Scientist: The target is a bacterial DUF302 domain-containing protein: MKAELPLTFGEALERVKRALLEQGFGTLTEVDVRAVLKEKLGMEFRRYAILGACNPRLSSRALAADLEAGLVLPCNVVVYEEGEKTVLLIADPETMMAPLGKPELDAVAREAKARLERVVAGLGS

The starting antibody Fv, numbered sequentially along each chain, is: VH: QVQLVQSGAEVKKPGASVKVSCKASGYTFADSLTHWVRQAPGQGLEWMGYIYPKEGFIKYNEKFRGKATMTSDTSASTAYMELSSLRSDDTAVYYCARQRVEDLPMDYWGQGTTVTVSS VL: DIVMTQSPSTLSASVGDRVTITCKASQDIDKDLAWYQQKPGKAPKLLISDADTLESGVPSRFSGSGSGTEFTLTISSLQPDDFATYFCQQYFTGPRTFGQGTKLEIK

A model of the two together, with the target as the first chain:
Amino acid sequence: MKAELPLTFGEALERVKRALLEQGFGTLTEVDVRAVLKEKLGMEFRRYAILGACNPRLSSRALAADLEAGLVLPCNVVVYEEGEKTVLLIADPETMMAPLGKPELDAVAREAKARLERVVAGLGS
Amino acid sequence: QVQLVQSGAEVKKPGASVKVSCKASGYTFADSLTHWVRQAPGQGLEWMGYIYPKEGFIKYNEKFRGKATMTSDTSASTAYMELSSLRSDDTAVYYCARQRVEDLPMDYWGQGTTVTVSS
Amino acid sequence: DIVMTQSPSTLSASVGDRVTITCKASQDIDKDLAWYQQKPGKAPKLLISDADTLESGVPSRFSGSGSGTEFTLTISSLQPDDFATYFCQQYFTGPRTFGQGTKLEIK
Repeated sequence: MKAELPLTFGEALERVKRALLEQGFGTLTEVDVRAVLKEKLGMEFRRYAILGACNPRLSSRALAADLEAGLVLPCNVVVYEEGEKTVLLIADPETMMAPLGKPELDAVAREAKARLERVVAGLGS
Repeated sequence: QVQLVQSGAEVKKPGASVKVSCKASGYTFADSLTHWVRQAPGQGLEWMGYIYPKEGFIKYNEKFRGKATMTSDTSASTAYMELSSLRSDDTAVYYCARQRVEDLPMDYWGQGTTVTVSS
Repeated sequence: DIVMTQSPSTLSASVGDRVTITCKASQDIDKDLAWYQQKPGKAPKLLISDADTLESGVPSRFSGSGSGTEFTLTISSLQPDDFATYFCQQYFTGPRTFGQGTKLEIK
């Protein structure tokens, strides 16, 4: 799932986190890729964040169905700067869980996807 | 055991302000949303907004923007709501209520704080 | 804003009766609906989430159903403790909104 936001990186990141929260996803992890690359490699990079979005109710159902679901949890949400706009990427839960081959994950993935589609719609695209 | 304990009843004159507190216990306050809901005498429930301390997010129902100011003190596990420029139609019971991030309904409520605005 | 309309506004019933309260949303809200019970002088208590999921500790005589725009709360056999006001509340989008309430009174 992809959207382009007419916002600065900082504004977009805050609005993405608010939209996730209102759909029941907390932000468990946040990787500041620009800071990591500068610290570890001395490399300059665009503003780029990777968020681990989690709904513990959905995650617990996924893990109860298949412990290997942890390979695709939490849901990755990417925010990066592109010129004067900011790009949002959200991993599609149905696509991510399909290779695990567990029918019990289909309902969890569908519910997660429906919520994340509301996040994108609420931000505009 | 989850509990929200609100400050006591307040009687105010028009034009004054009031600050209602909501002390949380039995859970990690910063990791949950705290909502404010009002109920005027003999009336239904109106959602006023929420505060989420972990990210510092505050959302107001636009009806109450400028009337209500929501803050929190994470070290005291306490949410606050201040009402300004009180009028007689601000007379109501004000509730705080918890929402866990993963659940969207409000599962635990404070006992309510009655605010009476009279001349 | 999504308008939630409850019916009836007041319901008179006797202990042992089966009662149904209806909540209608002004637009499709999927199953993003909660039911609360409120007794006089008390805070609301969450009964049902997601239209049909009974909260822990709530008696099994309470049930919810519906999706989209129409929802029902059913009490299969009224007990004295059930005389209260009931509210539905949507959390689908925009500001959260409540129905106007249904007062359930003893007949």

All structures and binding outcomes here are computed, not measured.

Would you expect the first trial, VH D103W, to destabilise the complex?

Colleague: Yes, it is predicted to be less stable than with the starting design, our reference. VH Asp103 forms a salt bridge with target Arg57. Tryptophan rests against that arginine but cannot pair with its charge, which probably explains the loss.

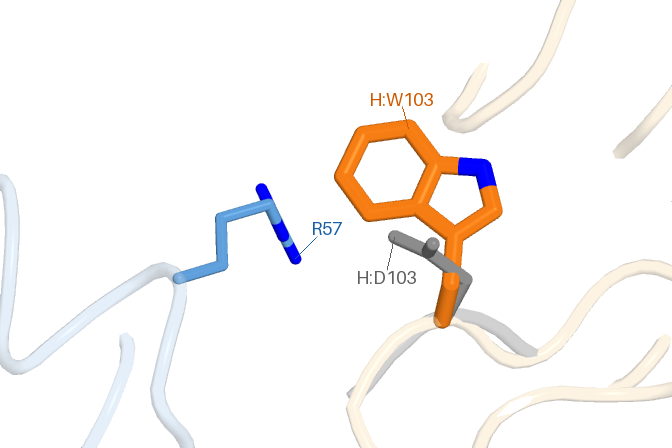
VH D103W beside target Arg57, with the old side chain gray, the new one orange and target residues blue. Only one of the repeated predictions is pictured each time, with dashes for its possible hydrogen bonds; only those that persist from model to model count as bonds in the text.

Scientist: Tell me whether VH Y50L+L104Q binds better or worse than the reference.

Colleague: Far worse, in the prediction. VH Tyr50 lies against target Leu21 and Glu22 and hydrogen-bonds to the latter, while VH Leu104 only grazes the target. The variant cannot be placed reliably. Losing the tyrosine's ring and hydroxyl is a plausible cause, but the two mutations cannot be separated.

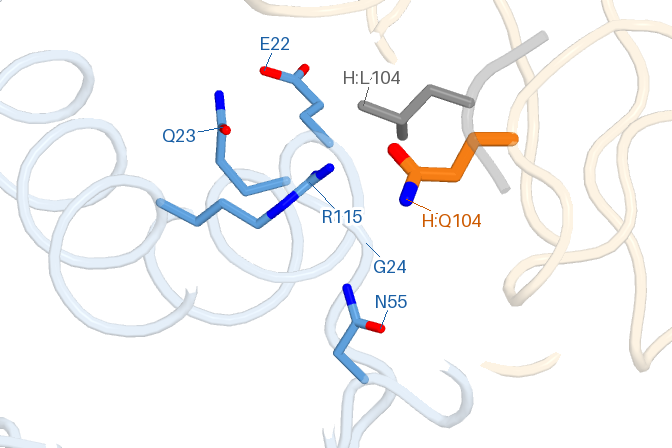
VH L104Q with target Glu22, Gln23, Gly24, Asn55 and Arg115.

Scientist: For VH E102L, which way does binding move?

Colleague: Predicted binding drops sharply. VH Glu102 sits against target Pro56 and Arg57, and with leucine no dependable binding arrangement emerges. A branched, nonpolar side chain may fit poorly at this point in CDR-H3.

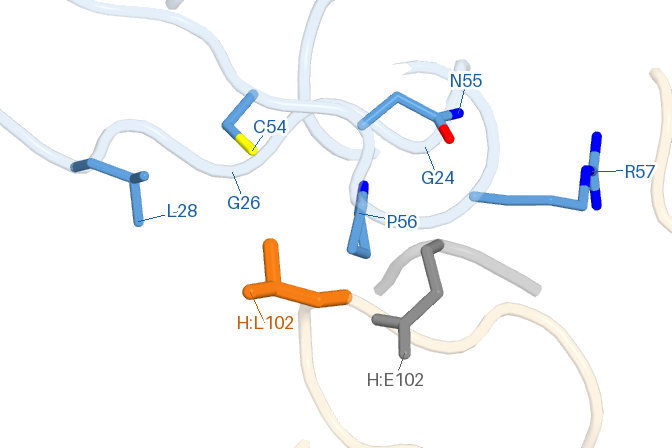
VH E102L with nearby target residues, including Asn55, Pro56 and Arg57.

Scientist: Does VH V101A make the binder stick better?

Colleague: No, modelled binding is much worse. VH Val101 nestles against target Leu21, Gly24 and Phe25, a patch that alanine hardly reaches. VH Leu104 gains contact with target Gln23 and Gly24, and VL Asp50 gains a salt bridge to target Arg57, but these apparently cannot replace the valine's hydrophobic fit.

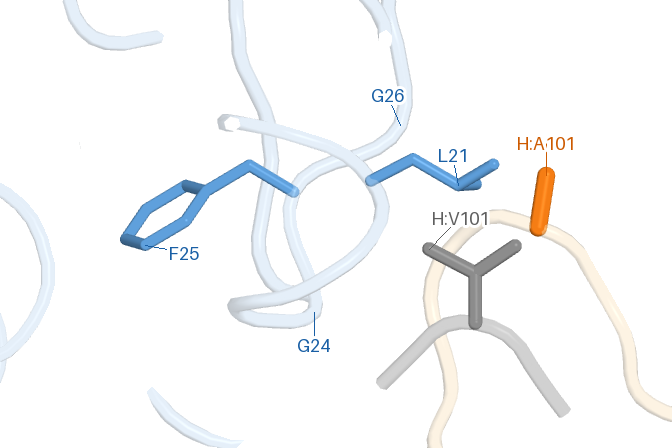
VH V101A with target Leu21, Gly24, Phe25 and Gly26.

Scientist: How would VH F57E+I58L change engagement with the target?

Colleague: It is predicted to weaken it greatly. In CDR-H2, VH Phe57 covers target Lys17, Arg18 and Leu21, and the VH Ile58 backbone hydrogen-bonds to that arginine. The variant has no trustworthy placement. Despite the positive charges nearby, glutamate may be a poor partner for the leucine, though either mutation could be responsible.

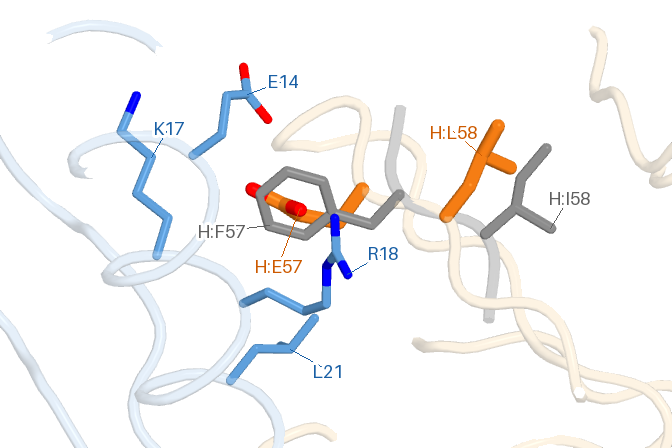
VH F57E+I58L with target Glu14, Lys17, Arg18 and Leu21.

Scientist: Could VH I58Q+K59Y boost affinity?

Colleague: No, it is expected to reduce it. VH Tyr59 still touches target Glu22, but the lysine's salt bridge is gone. VH Gln58 only brushes target Arg18, without the backbone hydrogen bond. Either loss may contribute.

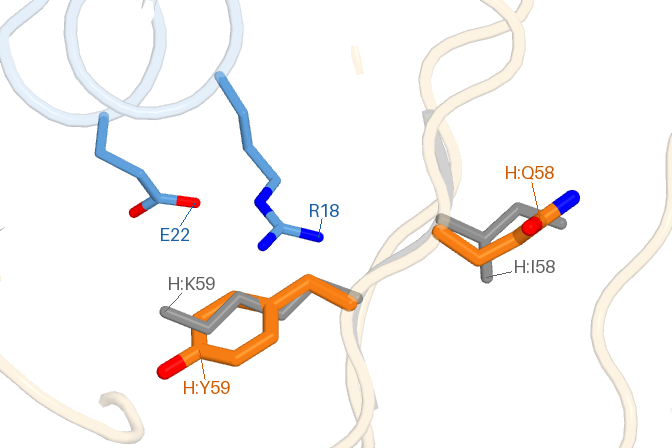
VH I58Q+K59Y with target Arg18 and Glu22.

Scientist: Would you expect VH F57Q to destabilise the complex?

Colleague: No, predicted stability stays about the same, so the starting design remains the reference. Glutamine keeps contact with target Arg18 and Leu21, suggesting that a ring is optional. VH Glu55 gains a hydrogen bond to the backbone of target Thr27. Meanwhile, VH Ile58 loses its bond to target Arg18, and VH Lys59 leaves target Glu22 and sits near that like-charged arginine. These changes may offset one another.

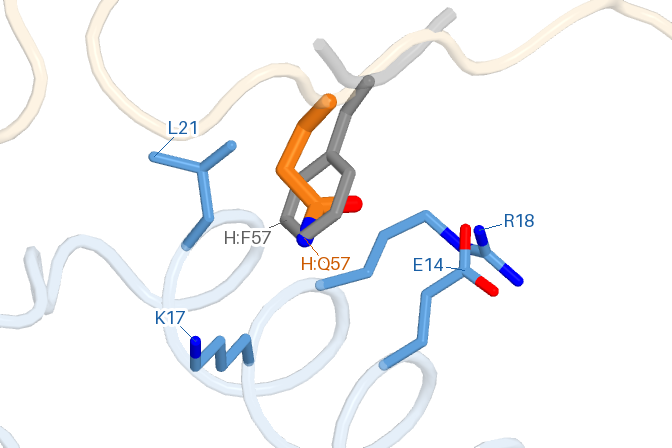
VH F57Q with target Glu14, Lys17, Arg18 and Leu21.

Scientist: Does VL P95S leave binding better or worse than the reference?

Colleague: Better, by prediction, and this becomes the reference. Neither proline nor serine at this CDR-L3 position keeps contact with the target. However, the VL Phe92 backbone now hydrogen-bonds to target Gln23, and VH Leu104 settles against the same glutamine. Removing proline's backbone constraint may let the loop adjust.

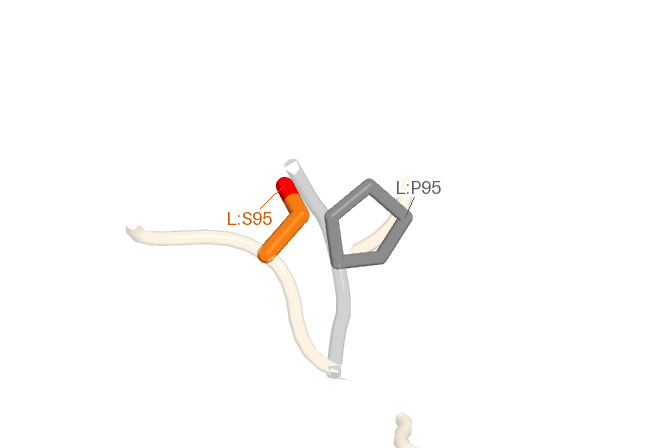
VL P95S, with no target residue close enough to draw.

Scientist: For VH S32A plus VL S95L, what is the direction of any change?

Colleague: There is essentially none in computed binding, and neither mutation is kept. Both positions lack lasting target contact before and after. Leucine's acceptability at VL 95 suggests that the earlier gain comes from removing proline more than from adding serine.

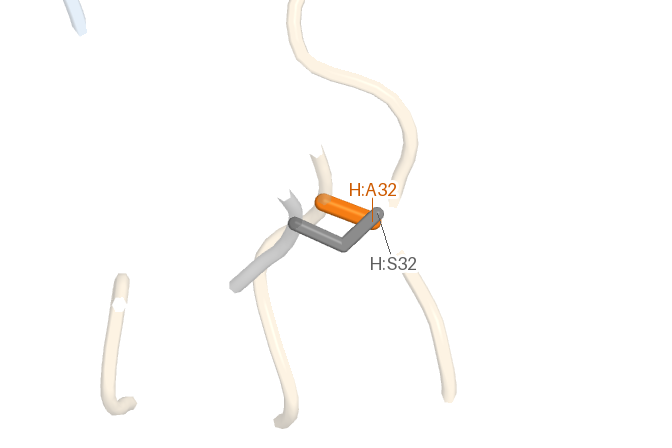
VH S32A, with no target residue within drawing range.

Scientist: Does VH L33D help the binder hold on to the target?

Colleague: No, predicted binding is far worse. VH Leu33 in CDR-H1 meets target Leu21, and the aspartate variant finds no reliable fit. Burying a charge against leucine means shedding water without gaining a polar partner, which is probably the difficulty.

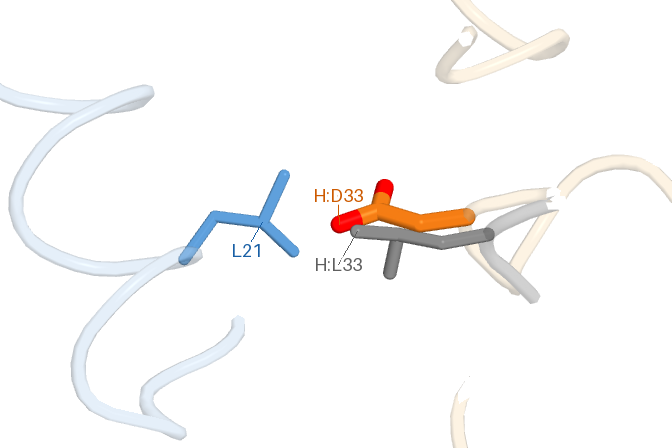
VH L33D laid onto the earlier design's pose, beside target Leu21.

Scientist: How would VH R100L+P105V alter engagement?

Colleague: It strengthens modelled engagement, and both mutations join the reference. VH Arg100 sits near target Arg57, placing two positive charges together. Leucine removes that pairing without making a steady contact, and VH 105 makes none as either proline or valine. Relief of repulsion is plausible, but a change in loop shape could also contribute.

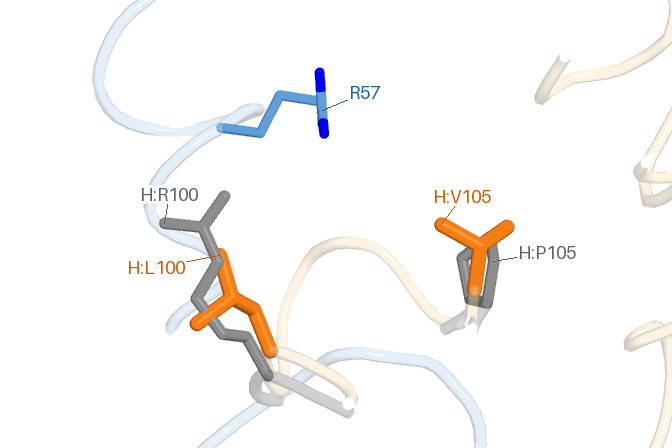
VH R100L+P105V with target Arg57.

Scientist: Could VL L33V raise affinity?

Colleague: No, expected affinity stays about level, and the reference stands. Neither residue at this CDR-L1 position consistently touches the target, and the smaller hydrophobic side chain seems to be tolerated.

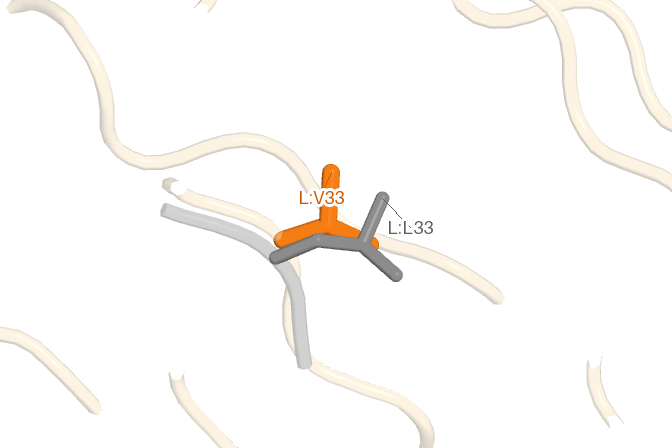
VL L33V, with no target residue near enough to show.

Scientist: Would VH S32A plus VL E55Q destabilise the complex?

Colleague: No, computed stability is about the same, so neither is carried forward. The old and new residues all lack steady target contacts, so the lost hydroxyl and charge probably matter little to the interface.

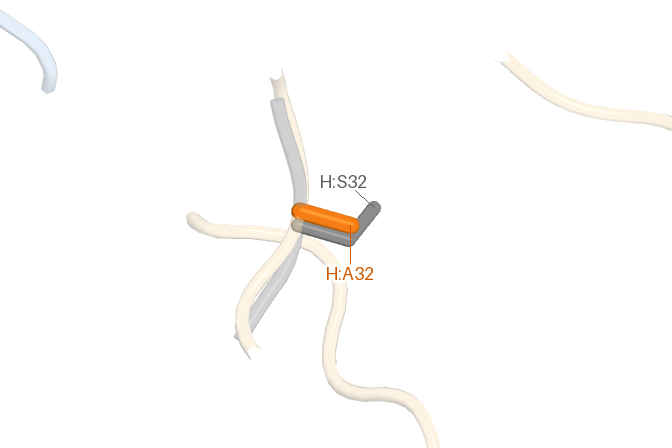
VH S32A, with no target residue close enough to appear.

Scientist: Tell me whether VH Y52M binds better or worse than the reference.

Colleague: Worse, according to the prediction. Tyrosine and methionine both lie against target Leu21, so the contacts alone do not explain it. A rigid ring may support the leucine better than a flexible chain does.

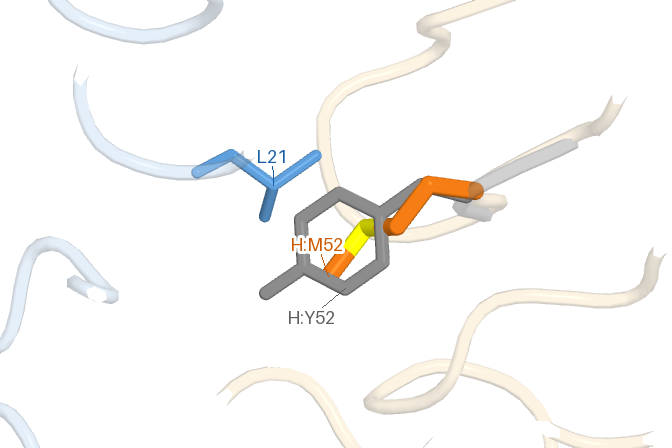
VH Y52M beside target Leu21.

Scientist: Which way does binding go with VL D32Q?

Colleague: It is predicted to hold roughly steady, and the reference is unchanged. VL Asp32 forms salt bridges with target Arg115 and Arg118, whereas glutamine only skims target Gln23 and Arg118. VH Tyr50 also loses packing against target Glu22, and VL Phe92 its hydrogen bond to target Gln23, while VH Asp103 gains packing against target Arg57. The contacts do not explain why these losses cost so little.

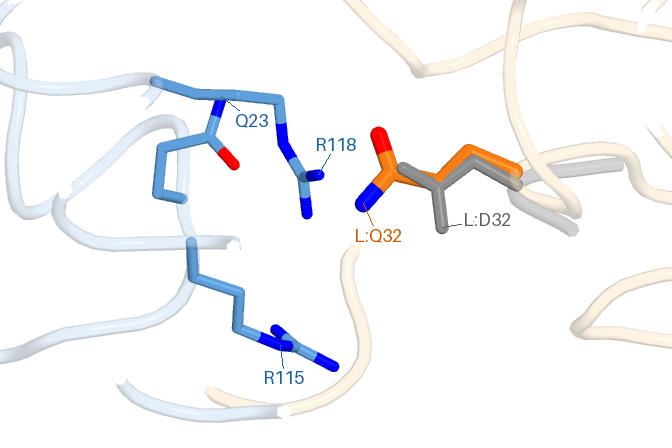
VL D32Q with target Gln23, Arg115 and Arg118.

Scientist: Could VH E102G boost affinity?

Colleague: Yes, predicted affinity rises, and the mutation is kept. In the reference, VH Glu102 leans on target Pro56, while glycine makes only glancing contact with target Gly24, Asn55, Pro56 and Arg57. Since leucine fares so badly here, the position may benefit from less bulk or from backbone angles that glycine adopts easily.

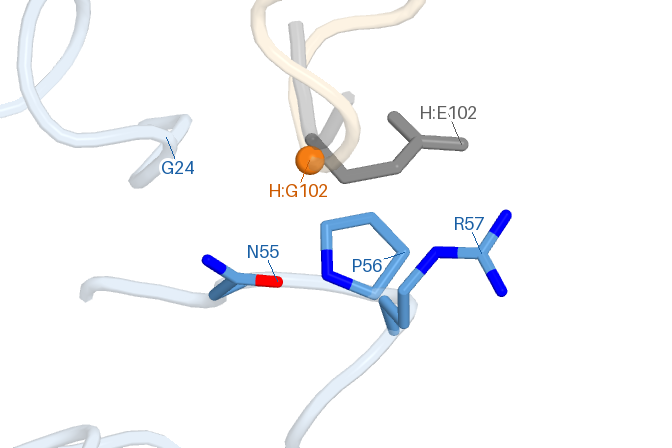
VH E102G with target Gly24, Asn55, Pro56 and Arg57.

Scientist: Which design ranks highest overall?

Colleague: The one combining VL P95S with VH R100L+E102G+P105V. It is predicted to bind far better than the start, with a confidently modelled interface. Its sequence is: VH: QVQLVQSGAEVKKPGASVKVSCKASGYTFADSLTHWVRQAPGQGLEWMGYIYPKEGFIKYNEKFRGKATMTSDTSASTAYMELSSLRSDDTAVYYCARQLVGDLVMDYWGQGTTVTVSS VL: DIVMTQSPSTLSASVGDRVTITCKASQDIDKDLAWYQQKPGKAPKLLISDADTLESGVPSRFSGSGSGTEFTLTISSLQPDDFATYFCQQYFTGSRTFGQGTKLEIK

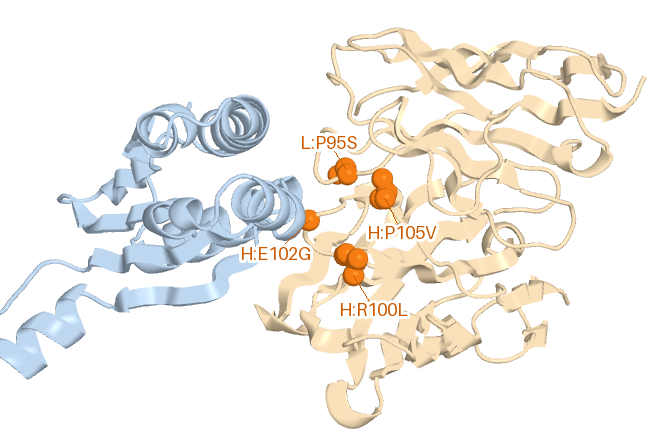
The whole final complex, with the target pale blue, the binder pale orange and side chains that differ from the start as orange spheres.

Scientist: What does this target want from a binder?

Colleague: The predictions favor hydrophobic cover around target Leu21, supplied by leucine at VH 33, an aromatic ring at VH 52 and valine at VH 101, which also reaches target Gly24 and Phe25. Nearby, VH 57 accepts phenylalanine or neutral glutamine.

Around that patch, they favor complementary polar partners. VH Asp103 pairs with target Arg57, and VH Tyr50 and Lys59 with target Glu22, although the case for those two rests on paired mutations. VL Asp30 pairs with target Arg118, and VL Asp32 with target Arg115 and Arg118, but the charge at VL 32 appears dispensable. VH Leu104 and the VL Phe92 backbone hold target Gln23.

In the loops, the predictions favor glycine at VH 102, a replacement for proline at VL 95, and VH Leu100 together with Val105. They argue against burying a charge beside target Leu21, shrinking VH Val101, putting leucine at VH 102, trading VH Asp103 for a bulky neutral residue and, more tentatively, placing a positive charge near target Arg57.